How sequence changes in an antibody Fv alter its modelled grip on an Xre family transcriptional regulator

The target is an Xre family transcriptional regulator from Acinetobacter, and the sequence used may be only one domain of it. Proteins of this family typically bind DNA through a helix-turn-helix fold. The binder is an antibody Fv, made of a heavy variable domain (VH) and a light variable domain (VL). Residues are numbered sequentially along each chain.

Target sequence: MLANNAARRTVINETDVALARRKAALTQEQFASILGVSKRTLESWEQGIRRPSGAAQSLIKLFILNPEFVKESLA

Starting design: VH: EVQLQESGPGLVKPSETLSLTCTVSGDSVSSRVWNWIRQPPGRALEWMGYIDSRGTAYYSLSLRSRITISRDTSKNQYSLRLSSVTAADTAMYYCALSERGSDALLYWGQGTTVTVSS VL: DIVLTQSPSSLSASVGDRVTITCRASESFPPFVEDLMHWFQQKPGKAPKLLIYLVSNLASGVPSRFSGSGSGTDFTLTISSLQPEDFATYYCQQAGDDTDTFGQGTKLEIK

The predicted pose of the binder on its target:
């Protein structure tokens, strides 16, 4: 399962960030708000200009694995 | 190798619009993140904003109401417009490229001076 | 906006000296944002030159006498053995969550 392979990687890439947001069915603005970052920061992650921190990468992996649980837990 | 060159009028009158262009060679203006940075005489550098590969622009809070950054892919250029200028906008203006992964400003133009004066 | 305060604002030093410049941020980066702290050297009439990126990584072609460290709100640039070509102004820069900011600069002069 390609989505679950992304969650097992040590380092996530920009497509993993976009995948996590899409699986959670969130806009960039909504996803950024949940993560406590600006829309600019989130877009920079999705474009590979910046990288999320190790903590953010772990959270993004969790979104890929169980988007509804994580979304509800952090809402 | 990526090279950037600023161009535009060196003198702008108060209340008018400052317009600058950065010509890019060695890469496509549509494939990277392109910044405008300025430096008033004897003072610190100031990030003004950038335009990303999707054409989305982000601006510093202090300039957001007066600034537009845009690009022209056919000429491989991106541009700065700053409206309603005052003497405080007198500065050296630089274009610069953000490096992938770090967002570090690795490549800079040589800069162009703009003076706001009557 | 995060305010970056460099210390000292200026200093005089001799060739061979060890120099440390500090950069203090008015607040930490948001929890999920990396420390996007970069250091630049600028000589009069020239564009800034990237020295250090992401706190501690040496930019290509920069001599190994330059190093960076720090976390949270406190960051440092160190020059281990000052050379004649190192007399310049140094800036820290954070690539911020919403707005990027630069420190006010540290002017390093020959003693």
């Amino acid at each position: 399962m390609l989505a679950n392979n992304a969650a097992r990687r040590t380092v996530i890439n920009e497509t993993d960030v976009a995948l996590a947001r899409r699986k959670a069915a969130l806009t960039q603005e909504q996803f950024a708000s949940i993560l406590g970052v600006s829309k600019r920061t989130l877009e920079s992650w999705e474009q590979g200009i910046r990288r999320p921190s190790g903590a953010a990468q772990s959270l993004i992996k969790l979104f890929i694995l169980n988007p509804e649980f994580v979304k509800e837990s952090l809402a | 190798e990526v090279q950037l060159q600023e161009s535009g009028p060196g003198l702008v009158k108060p209340s008018e619009t400052l317009s600058l262009t950065c010509t890019v060679s060695g890469d496509s203006v549509s494939s990277r993140v392109w910044n405008w940075i300025r430096q008033p005489p004897g003072r610190a550098l100031e990030w003004m904003g950038y335009i990303d590969s999707r054409g989305t622009a982000y601006y510093s809070l202090s300039l957001r109401s007066r600034i537009t950054i845009s690009r022209d892919t056919s000429k491989n250029q991106y541009s700065l417009r700053l409206s309603s200028v005052t003497a405080a906008d007198t500065a050296m203006y630089y274009c610069a490229l953000s490096e992938r992964g770090s967002d570090a400003l690795l490549y800079w133009g040589q800069g162009t001076t703009v003076t706001v004066s009557s | 906006d995060i305010v970056l305060t460099q210390s000292p604002s200026s200093l005089s030093a001799s060739v061979g000296d060890r120099v440390t410049i500090t950069c203090r941020a008015s607040e930490s980066f948001p929890p999920f944002v990396e420390d996007l702290m970069h250091w630049f050297q600028q000589k009069p009439g020239k564009a800034p030159k990237l020295l250090i990126y992401l706190v501690s990584n040496l930019a290509s072609g920069v001599p190994s006498r330059f190093s960076g460290s720090g976390s949270g709100t406190d960051f440092t640039l160190t020059i281990s053995s000052l050379q004649p070509e190192d007399f310049a102004t140094y800036y820290c820069q954070q690539a911020g969550d919403d707005t990027d900011t630069f420190g006010q600069g540290t002017k390093l002069e020959i003693k």

The starting Fv sat over a strongly basic patch of the target, centred on Arg40 and Arg50, with a loop from Gly48 to Ser53 beside it and a small greasy surface formed by Leu35, Ala55, Ala56 and Leu59. VH supplied Asp103, which formed salt bridges with both arginines, while Tyr50, Asp52, Ser53, Arg54 and Tyr58 lay across target Arg40, Glu43 and Gln47. VL placed Phe32 on the greasy surface, Asp97 by target Val37, Ser38 and Thr41, and Asp100 against the two arginines. Both the structures and the binding effects described here were computed, not measured; they are plausible, but they remain predictions. Each variant was compared with the best design so far, called the parent sequence.

What happened to predicted binding with VL Gly96→Arg + VL Asp98→Glu was that it went down sharply, so the parent sequence stayed as it was. Both residues sit in CDR-L3. Gly96 had used its backbone to hydrogen-bond target Arg40 and Arg50; Arg96 kept only the bond to Arg50. Glu98 kept its predecessor's backbone bond to Arg40. Elsewhere, VH Asp103 lost its salt bridge with Arg40. A likely reason is that Arg96 added positive charge next to target arginines, though the two replacements were not separated.

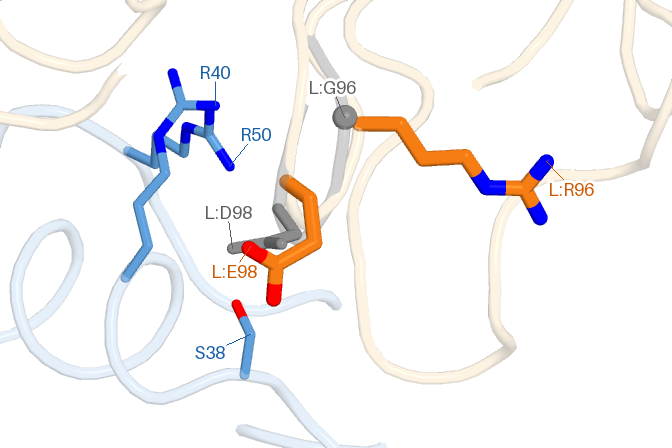
VL Gly96→Arg + VL Asp98→Glu near target Ser38, Arg40 and Arg50, with the old side chains in gray, the new ones in orange and the target's residues in blue. The close-ups each come from a single predicted structure, whose polar contacts are dashed; some don't hold up in repeat predictions, and the text doesn't count them.

Given VH Arg54→Ser + VL Pro30→Glu, the model expected binding that was far weaker, and neither replacement was kept. In CDR-H2, Arg54 had lain against target Gln47, and Ser54 hardly reached it. In CDR-L1, Pro30 had made only slight contact with Gly36, whereas Glu30 gained contact with Val37 and hydrogen bonds to Thr41 and the backbone of Ser38. Those gains do not explain the fall. VH Trp47 did lose its contact with Arg40, and VH Asp103 its salt bridge there, but the contacts cannot show which replacement was responsible.

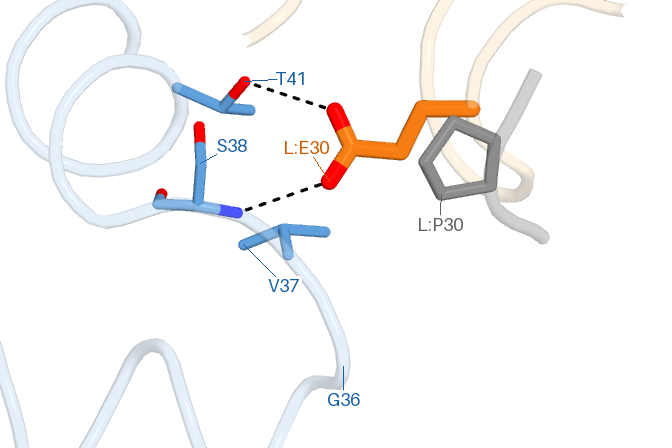
VL Pro30→Glu near target Gly36, Val37, Ser38 and Thr41.

Let's talk about VH Gly101→Lys + VH Asp103→Ser, both in CDR-H3. Together they were predicted to hurt binding badly, and the parent sequence was unchanged. Gly101 had paired backbone to backbone with target Gly48 and Ile49, and Asp103 had bridged Arg40 and Arg50 while also touching Ile49. With both replaced, the model could not place the binder with confidence, so the new contacts cannot be read. Serine carries no charge to answer the two arginines, which probably mattered, although Lys101 may have contributed too.

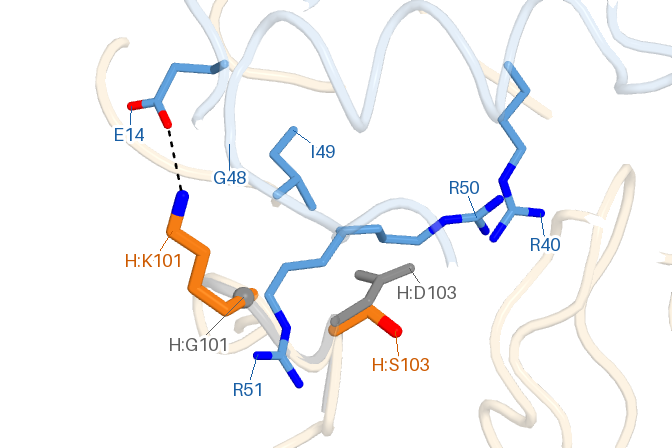
VH Gly101→Lys + VH Asp103→Ser near target Glu14, Arg40, Gly48, Ile49, Arg50 and Arg51.

What happened to predicted binding with VH Arg54→Gly + VL Phe32→Leu was that it stayed about where it was, and the parent sequence was retained. Gly54 left only a trace of the former contact with target Gln47. In CDR-L1, Leu32 still covered Leu35, Ala55 and Ala56, losing Leu59, and its backbone bonds to Ser53 survived. Leucine, like phenylalanine, is greasy, which may be why this surface accepted it.

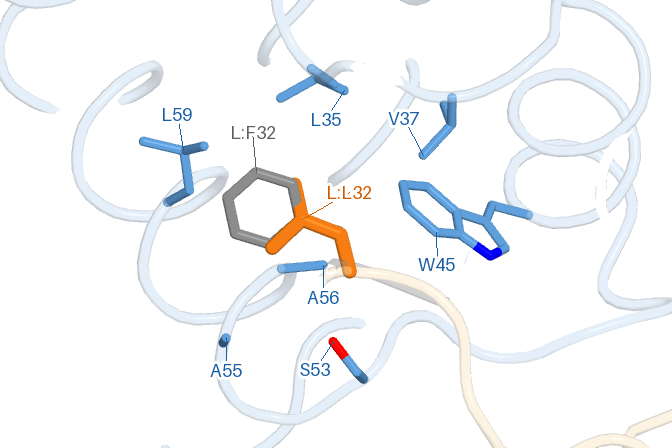
VL Phe32→Leu near target Leu35, Val37, Trp45, Ser53, Ala55, Ala56 and Leu59.

Given VH Ser102→Met + VL Asp97→Thr, the model expected binding that was greatly diminished, and both replacements were dropped. VH Ser102 had paired through its backbone with target Ile49. VL Asp97 had been one of the busiest residues in CDR-L3: its side chain hydrogen-bonded Ser38 and Thr41, its backbone bonded the same two residues, and it lay against Val37. No reliable placement emerged for the variant. Threonine lacks aspartate's acid group, a plausible part of the loss, but Met102 arrived at the same time.

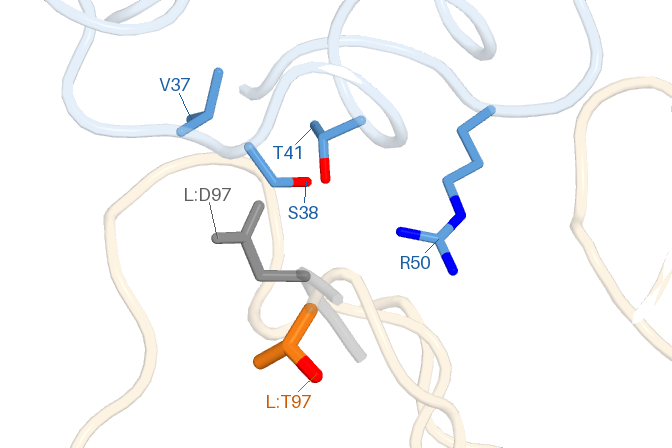
VL Asp97→Thr near target Val37, Ser38, Thr41 and Arg50, with the variant laid onto the earlier design's pose.

Let's talk about VH Tyr50→Arg, a single replacement in CDR-H2. It was predicted to hurt binding badly, so Tyr50 remained. The tyrosine had both touched and hydrogen-bonded target Arg40. The new arginine instead sat close to target Arg50, like charge facing like charge, which is the probable reason for the drop. VH Trp47 also lost its contact with Arg40, and VH Asp52 its hydrogen bond to Gln47; a few new contacts elsewhere did not make up for this.

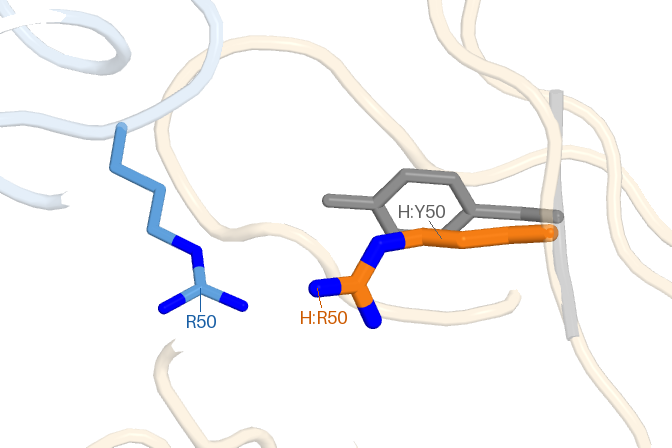
VH Tyr50→Arg near target Arg50, with the old binder laid onto the new pose.

What happened to predicted binding with VH Asp52→Thr + VH Tyr58→Leu was that it went down sharply, and the parent sequence carried on unaltered. Asp52 had hydrogen-bonded target Gln47 despite sitting near the like-charged Glu43; Thr52 kept the bond to Gln47. Tyr58 had lain against Arg40 and Glu43 and hydrogen-bonded Glu43; Leu58 touched only Arg40. Leucine has no polar group with which to replace that bond, so its arrival may explain some of the loss, but this pair alone cannot settle it.

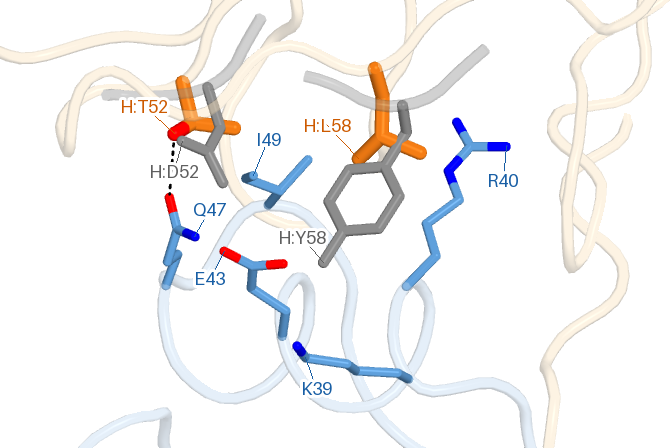
VH Asp52→Thr + VH Tyr58→Leu near target Lys39, Arg40, Glu43, Gln47 and Ile49.

Given VL Pro30→His + VL Phe32→Leu, the model expected binding that was improved, and both replacements were carried forward into a new parent sequence. Where Pro30 had made only slight contact, the side chain of His30 hydrogen-bonded the backbone of target Gly36. Leu32 covered Val37, Ala55, Ala56 and Leu59 and kept its backbone bonds to Ser53, while neighbouring Pro31 gained one of its own to Ser53. The polar histidine may have helped by offering a bond that proline's side chain cannot. Leu32 had brought no clear gain when paired with VH Gly54, but His30 was not tested alone.

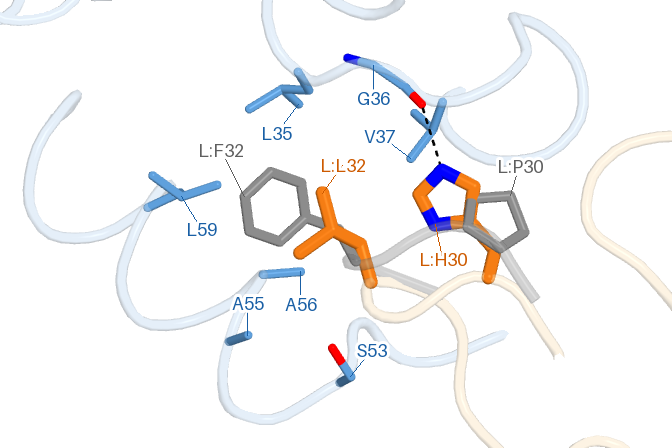
VL Pro30→His + VL Phe32→Leu near target Leu35, Gly36, Val37, Ser53, Ala55, Ala56 and Leu59.

Let's talk about VH Tyr50→Asp, made on that new parent. It was not predicted to change binding appreciably, and Tyr50 stayed. Asp50 exchanged the tyrosine's contact and hydrogen bond for a salt bridge with target Arg40. At the same time VH Asp103 lost its own salt bridge with Arg40. One acid seems to have taken over from another at the same arginine, which would fit the lack of net change.

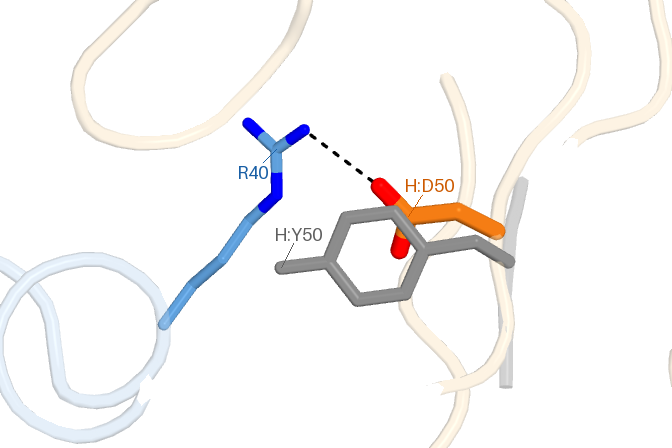
VH Tyr50→Asp near target Arg40.

What happened to predicted binding with VL Pro31→Thr + VL Asp97→Ile was that it went down sharply, leaving the parent sequence in place. Pro31 had offered a backbone hydrogen bond to target Ser53, and Asp97 its cluster of bonds to Ser38 and Thr41. The variant had no dependable placement, so its contacts cannot be compared. Isoleucine's greasy side chain cannot form the hydrogen bonds that aspartate's made, which is a likely cause, with Thr31 as a possible accomplice.

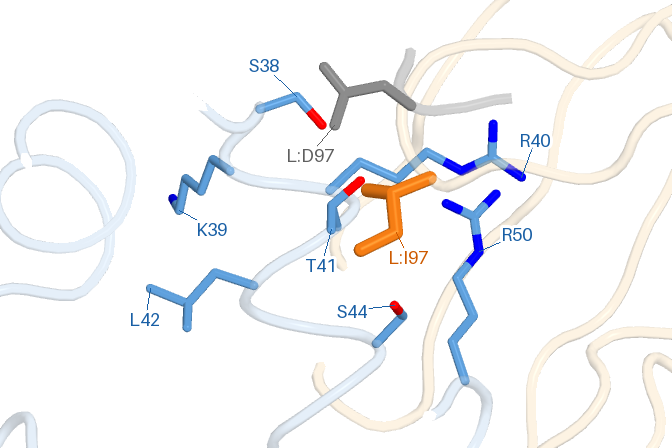
VL Asp97→Ile near target Ser38, Lys39, Arg40, Thr41, Leu42, Ser44 and Arg50, with the variant laid onto the earlier design's pose.

Given VL Leu32→Arg + VL Asp97→Glu, the model expected binding that was far poorer, and neither replacement entered the parent sequence. Leu32 had rested on Val37, Ala55, Ala56 and Leu59 of the target. Again the binder could not be positioned with confidence. Arginine would bring a charge to a greasy surface, a probable source of trouble. Glutamate preserves the charge at position 97 but is longer than aspartate, and whether that extra length did harm cannot be told from this pair.

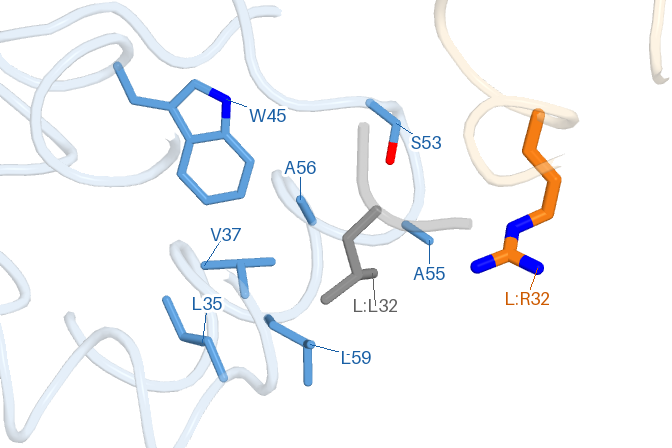
VL Leu32→Arg near target Leu35, Val37, Trp45, Ser53, Ala55, Ala56 and Leu59, with the variant laid onto the earlier design's pose.

Let's talk about VH Arg100→Lys, in CDR-H3. It was predicted to leave binding about the same, and Arg100 was retained. The arginine had formed a salt bridge with target Glu14, hydrogen-bonded the backbone of Gln47 and touched Gly48. Lys100 kept the positive charge but lost all of these, leaving only slight contact with Gln47, Gly48 and Ile49. The contacts alone would suggest a cost, and they do not explain why none was predicted.

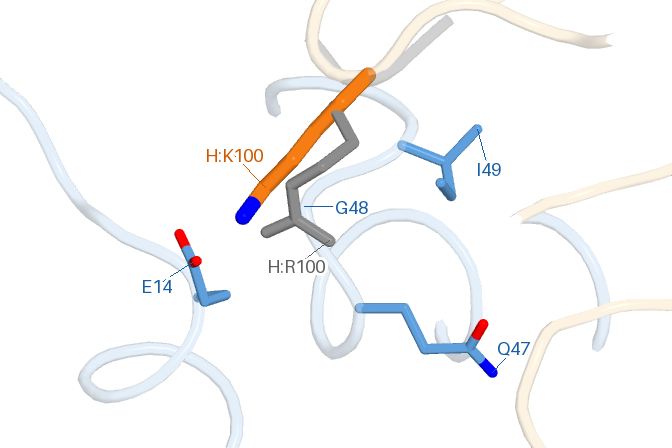
VH Arg100→Lys near target Glu14, Gln47, Gly48 and Ile49.

What happened to predicted binding with VL Val33→Met was that it went up, and Met33 joined His30 and Leu32 in the parent sequence. Val33, in CDR-L1, had only grazed target Thr41, Arg50 and Ser53. Met33 settled against Thr41. Its neighbours gained as well: His30 now touched Gly36 and Val37, and Leu32 reached Leu35. Methionine's longer side chain probably allowed the fuller contact. Because this replacement was made alone, the predicted gain can be assigned to it.

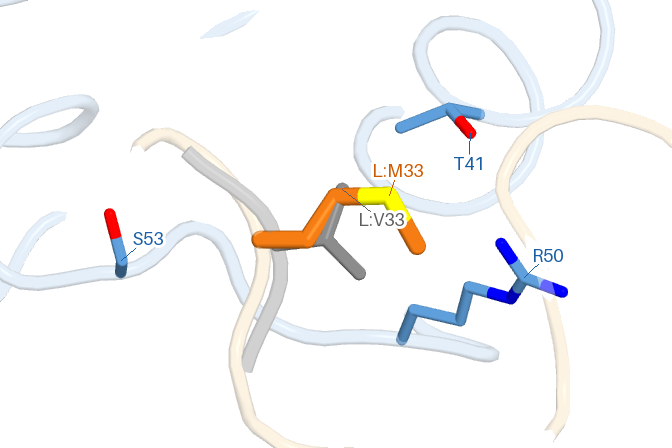
VL Val33→Met near target Thr41, Arg50 and Ser53.

Given VH Asp52→Thr, now on its own, the model expected binding that was essentially unaltered, and Asp52 stayed. The aspartate had bonded target Gln47 while lying near the like-charged Glu43. Thr52 hydrogen-bonded Glu43 instead, and VH Tyr58 gained a bond to Lys39, while VL His30 lost its contact with Gly36. Removing a like charge while giving up the Gln47 bond may have roughly balanced out. The result also shifts suspicion for the earlier paired loss towards Tyr58→Leu, though the parent sequence had changed in between.

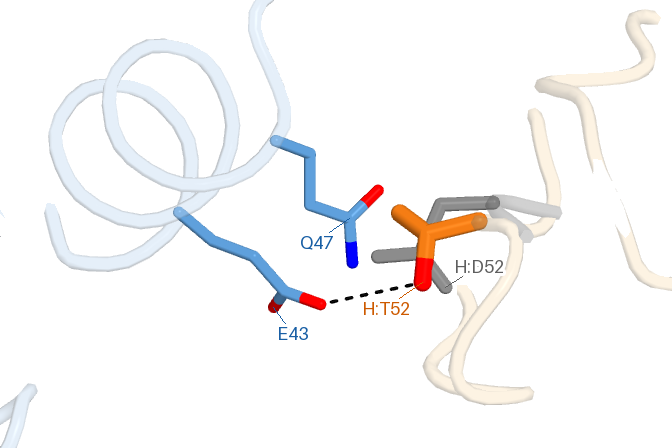
VH Asp52→Thr near target Glu43 and Gln47.

Let's talk about VH Asp52→Thr + VH Ser53→Leu, neighbours in CDR-H2. The pair was not predicted to shift binding noticeably, and the parent sequence was kept. Thr52 again hydrogen-bonded target Glu43 and now touched Ile49. Ser53 had bonded Gln47; Leu53 did so through its backbone and also lay against Ile49. VH Thr56 gained contact with Glu43, but VH Ser102 lost its backbone pairing with Ile49. New greasy contact and lost pairing may have offset each other.

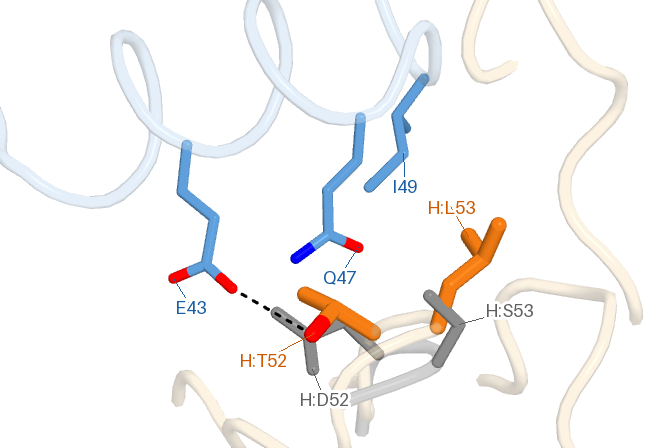
VH Asp52→Thr + VH Ser53→Leu near target Glu43, Gln47 and Ile49.

What happened to predicted binding with VH Ser53→Leu alone was that it stayed put, more or less, and Ser53 remained. Leu53 once more reached target Gln47 through its backbone and lay against Ile49. Since a backbone bond does not depend on the side chain's polarity, serine's hydroxyl was probably not essential here.

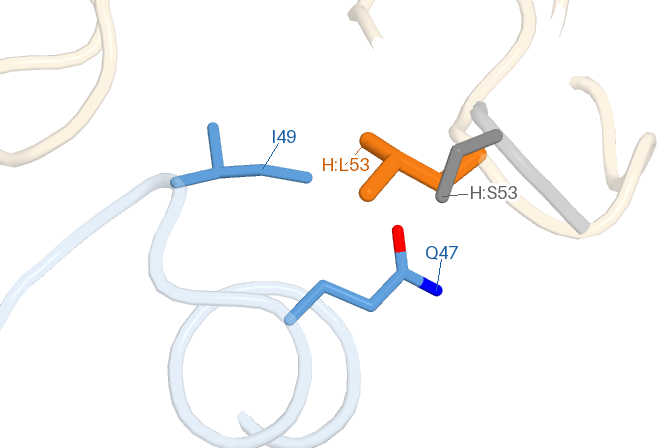
VH Ser53→Leu near target Gln47 and Ile49.

Given VH Tyr50→Pro, the model expected binding that was much the same, and Tyr50 was again retained. Pro50 only just met target Arg40, giving up the tyrosine's hydrogen bond. VL His30 lost its contact with Gly36, and VL Gly96 its backbone bond to Arg40. These losses do not explain the steady result. Proline, unlike arginine, at least adds no positive charge beside the target's own.

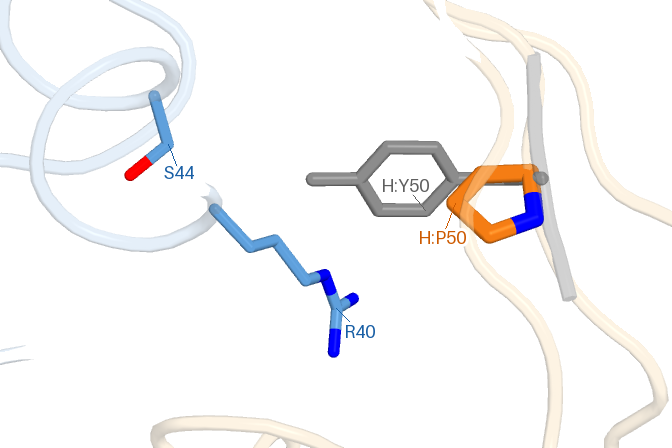
VH Tyr50→Pro near target Arg40 and Ser44.

Let's talk about VH Asp52→Thr + VH Arg54→Ser. Together they were predicted to leave binding about the same, and neither was adopted. In the parent sequence, Arg54 had formed a salt bridge with target Glu43. Ser54 replaced it with a hydrogen bond to Glu43, and Thr52 both bonded and touched that same residue. These polar contacts may have compensated for the lost salt bridge.

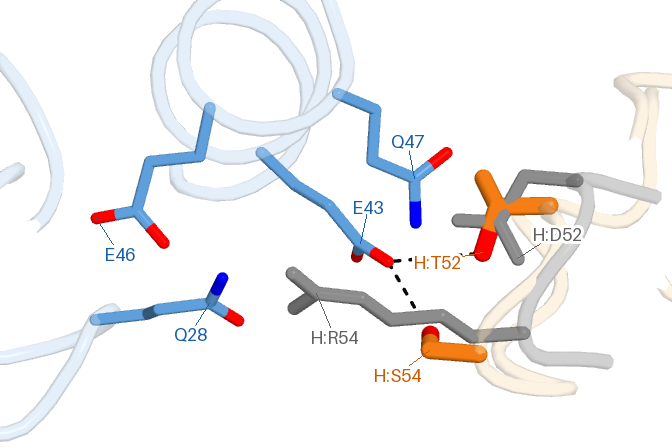
VH Asp52→Thr + VH Arg54→Ser near target Gln28, Glu43, Glu46 and Gln47.

The overall best design was therefore the starting Fv with three VL replacements, Pro30→His, Phe32→Leu and Val33→Met, and an unchanged VH. Its predicted binding was far better than that of the starting design, and its modelled interface was confident.

Final design: VH: EVQLQESGPGLVKPSETLSLTCTVSGDSVSSRVWNWIRQPPGRALEWMGYIDSRGTAYYSLSLRSRITISRDTSKNQYSLRLSSVTAADTAMYYCALSERGSDALLYWGQGTTVTVSS VL: DIVLTQSPSSLSASVGDRVTITCRASESFHPLMEDLMHWFQQKPGKAPKLLIYLVSNLASGVPSRFSGSGSGTDFTLTISSLQPEDFATYYCQQAGDDTDTFGQGTKLEIK

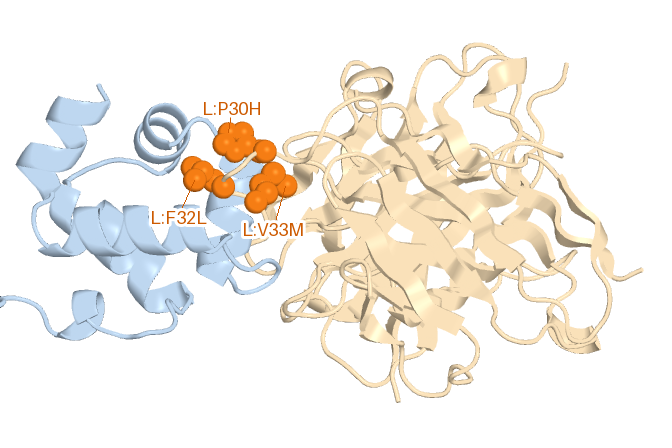
The whole final complex, with the target in pale blue, the binder in pale orange and the side chains that differ from the start as orange spheres.

What does this target want from a binder? Above all, the predictions favor acids facing target Arg40 and Arg50. VH Asp103 and VL Asp100 fill that role; replacing Asp103 coincided with a large predicted loss, though alongside another edit, and Asp100 was never varied. Added positive charge is best avoided here: arginine at VH 50 was predicted to be harmful by itself, and arginine at VL 96 in a pair. VH 50 otherwise tolerated tyrosine, aspartate or proline.

At VL 97 the predictions favor aspartate, short and acidic, beside target Val37, Ser38 and Thr41. Threonine, isoleucine and glutamate all accompanied large losses, but always with a second replacement. VL 32 suits a greasy side chain, either phenylalanine or leucine, against Leu35, Val37, Ala55 and Ala56, and a charge there looks risky. Next to it, methionine at VL 33 is the most clearly supported improvement, and histidine at VL 30 is promising but was tested only together with Leu32. Glutamate at VL 30 appeared only in a losing pair.

The VH loop at 52 to 54 seems forgiving, since several polar or greasy replacements there left predicted binding level; Thr52 and Ser54 each also appeared in a losing pair, but with a different partner. Lysine was also accepted at VH 100. Tyrosine is the safer choice at VH 58, and so are glycine and serine at VH 101 and 102, where the backbone pairs with target Gly48 and Ile49. Those last three positions were changed only in losing pairs, so their individual importance remains open.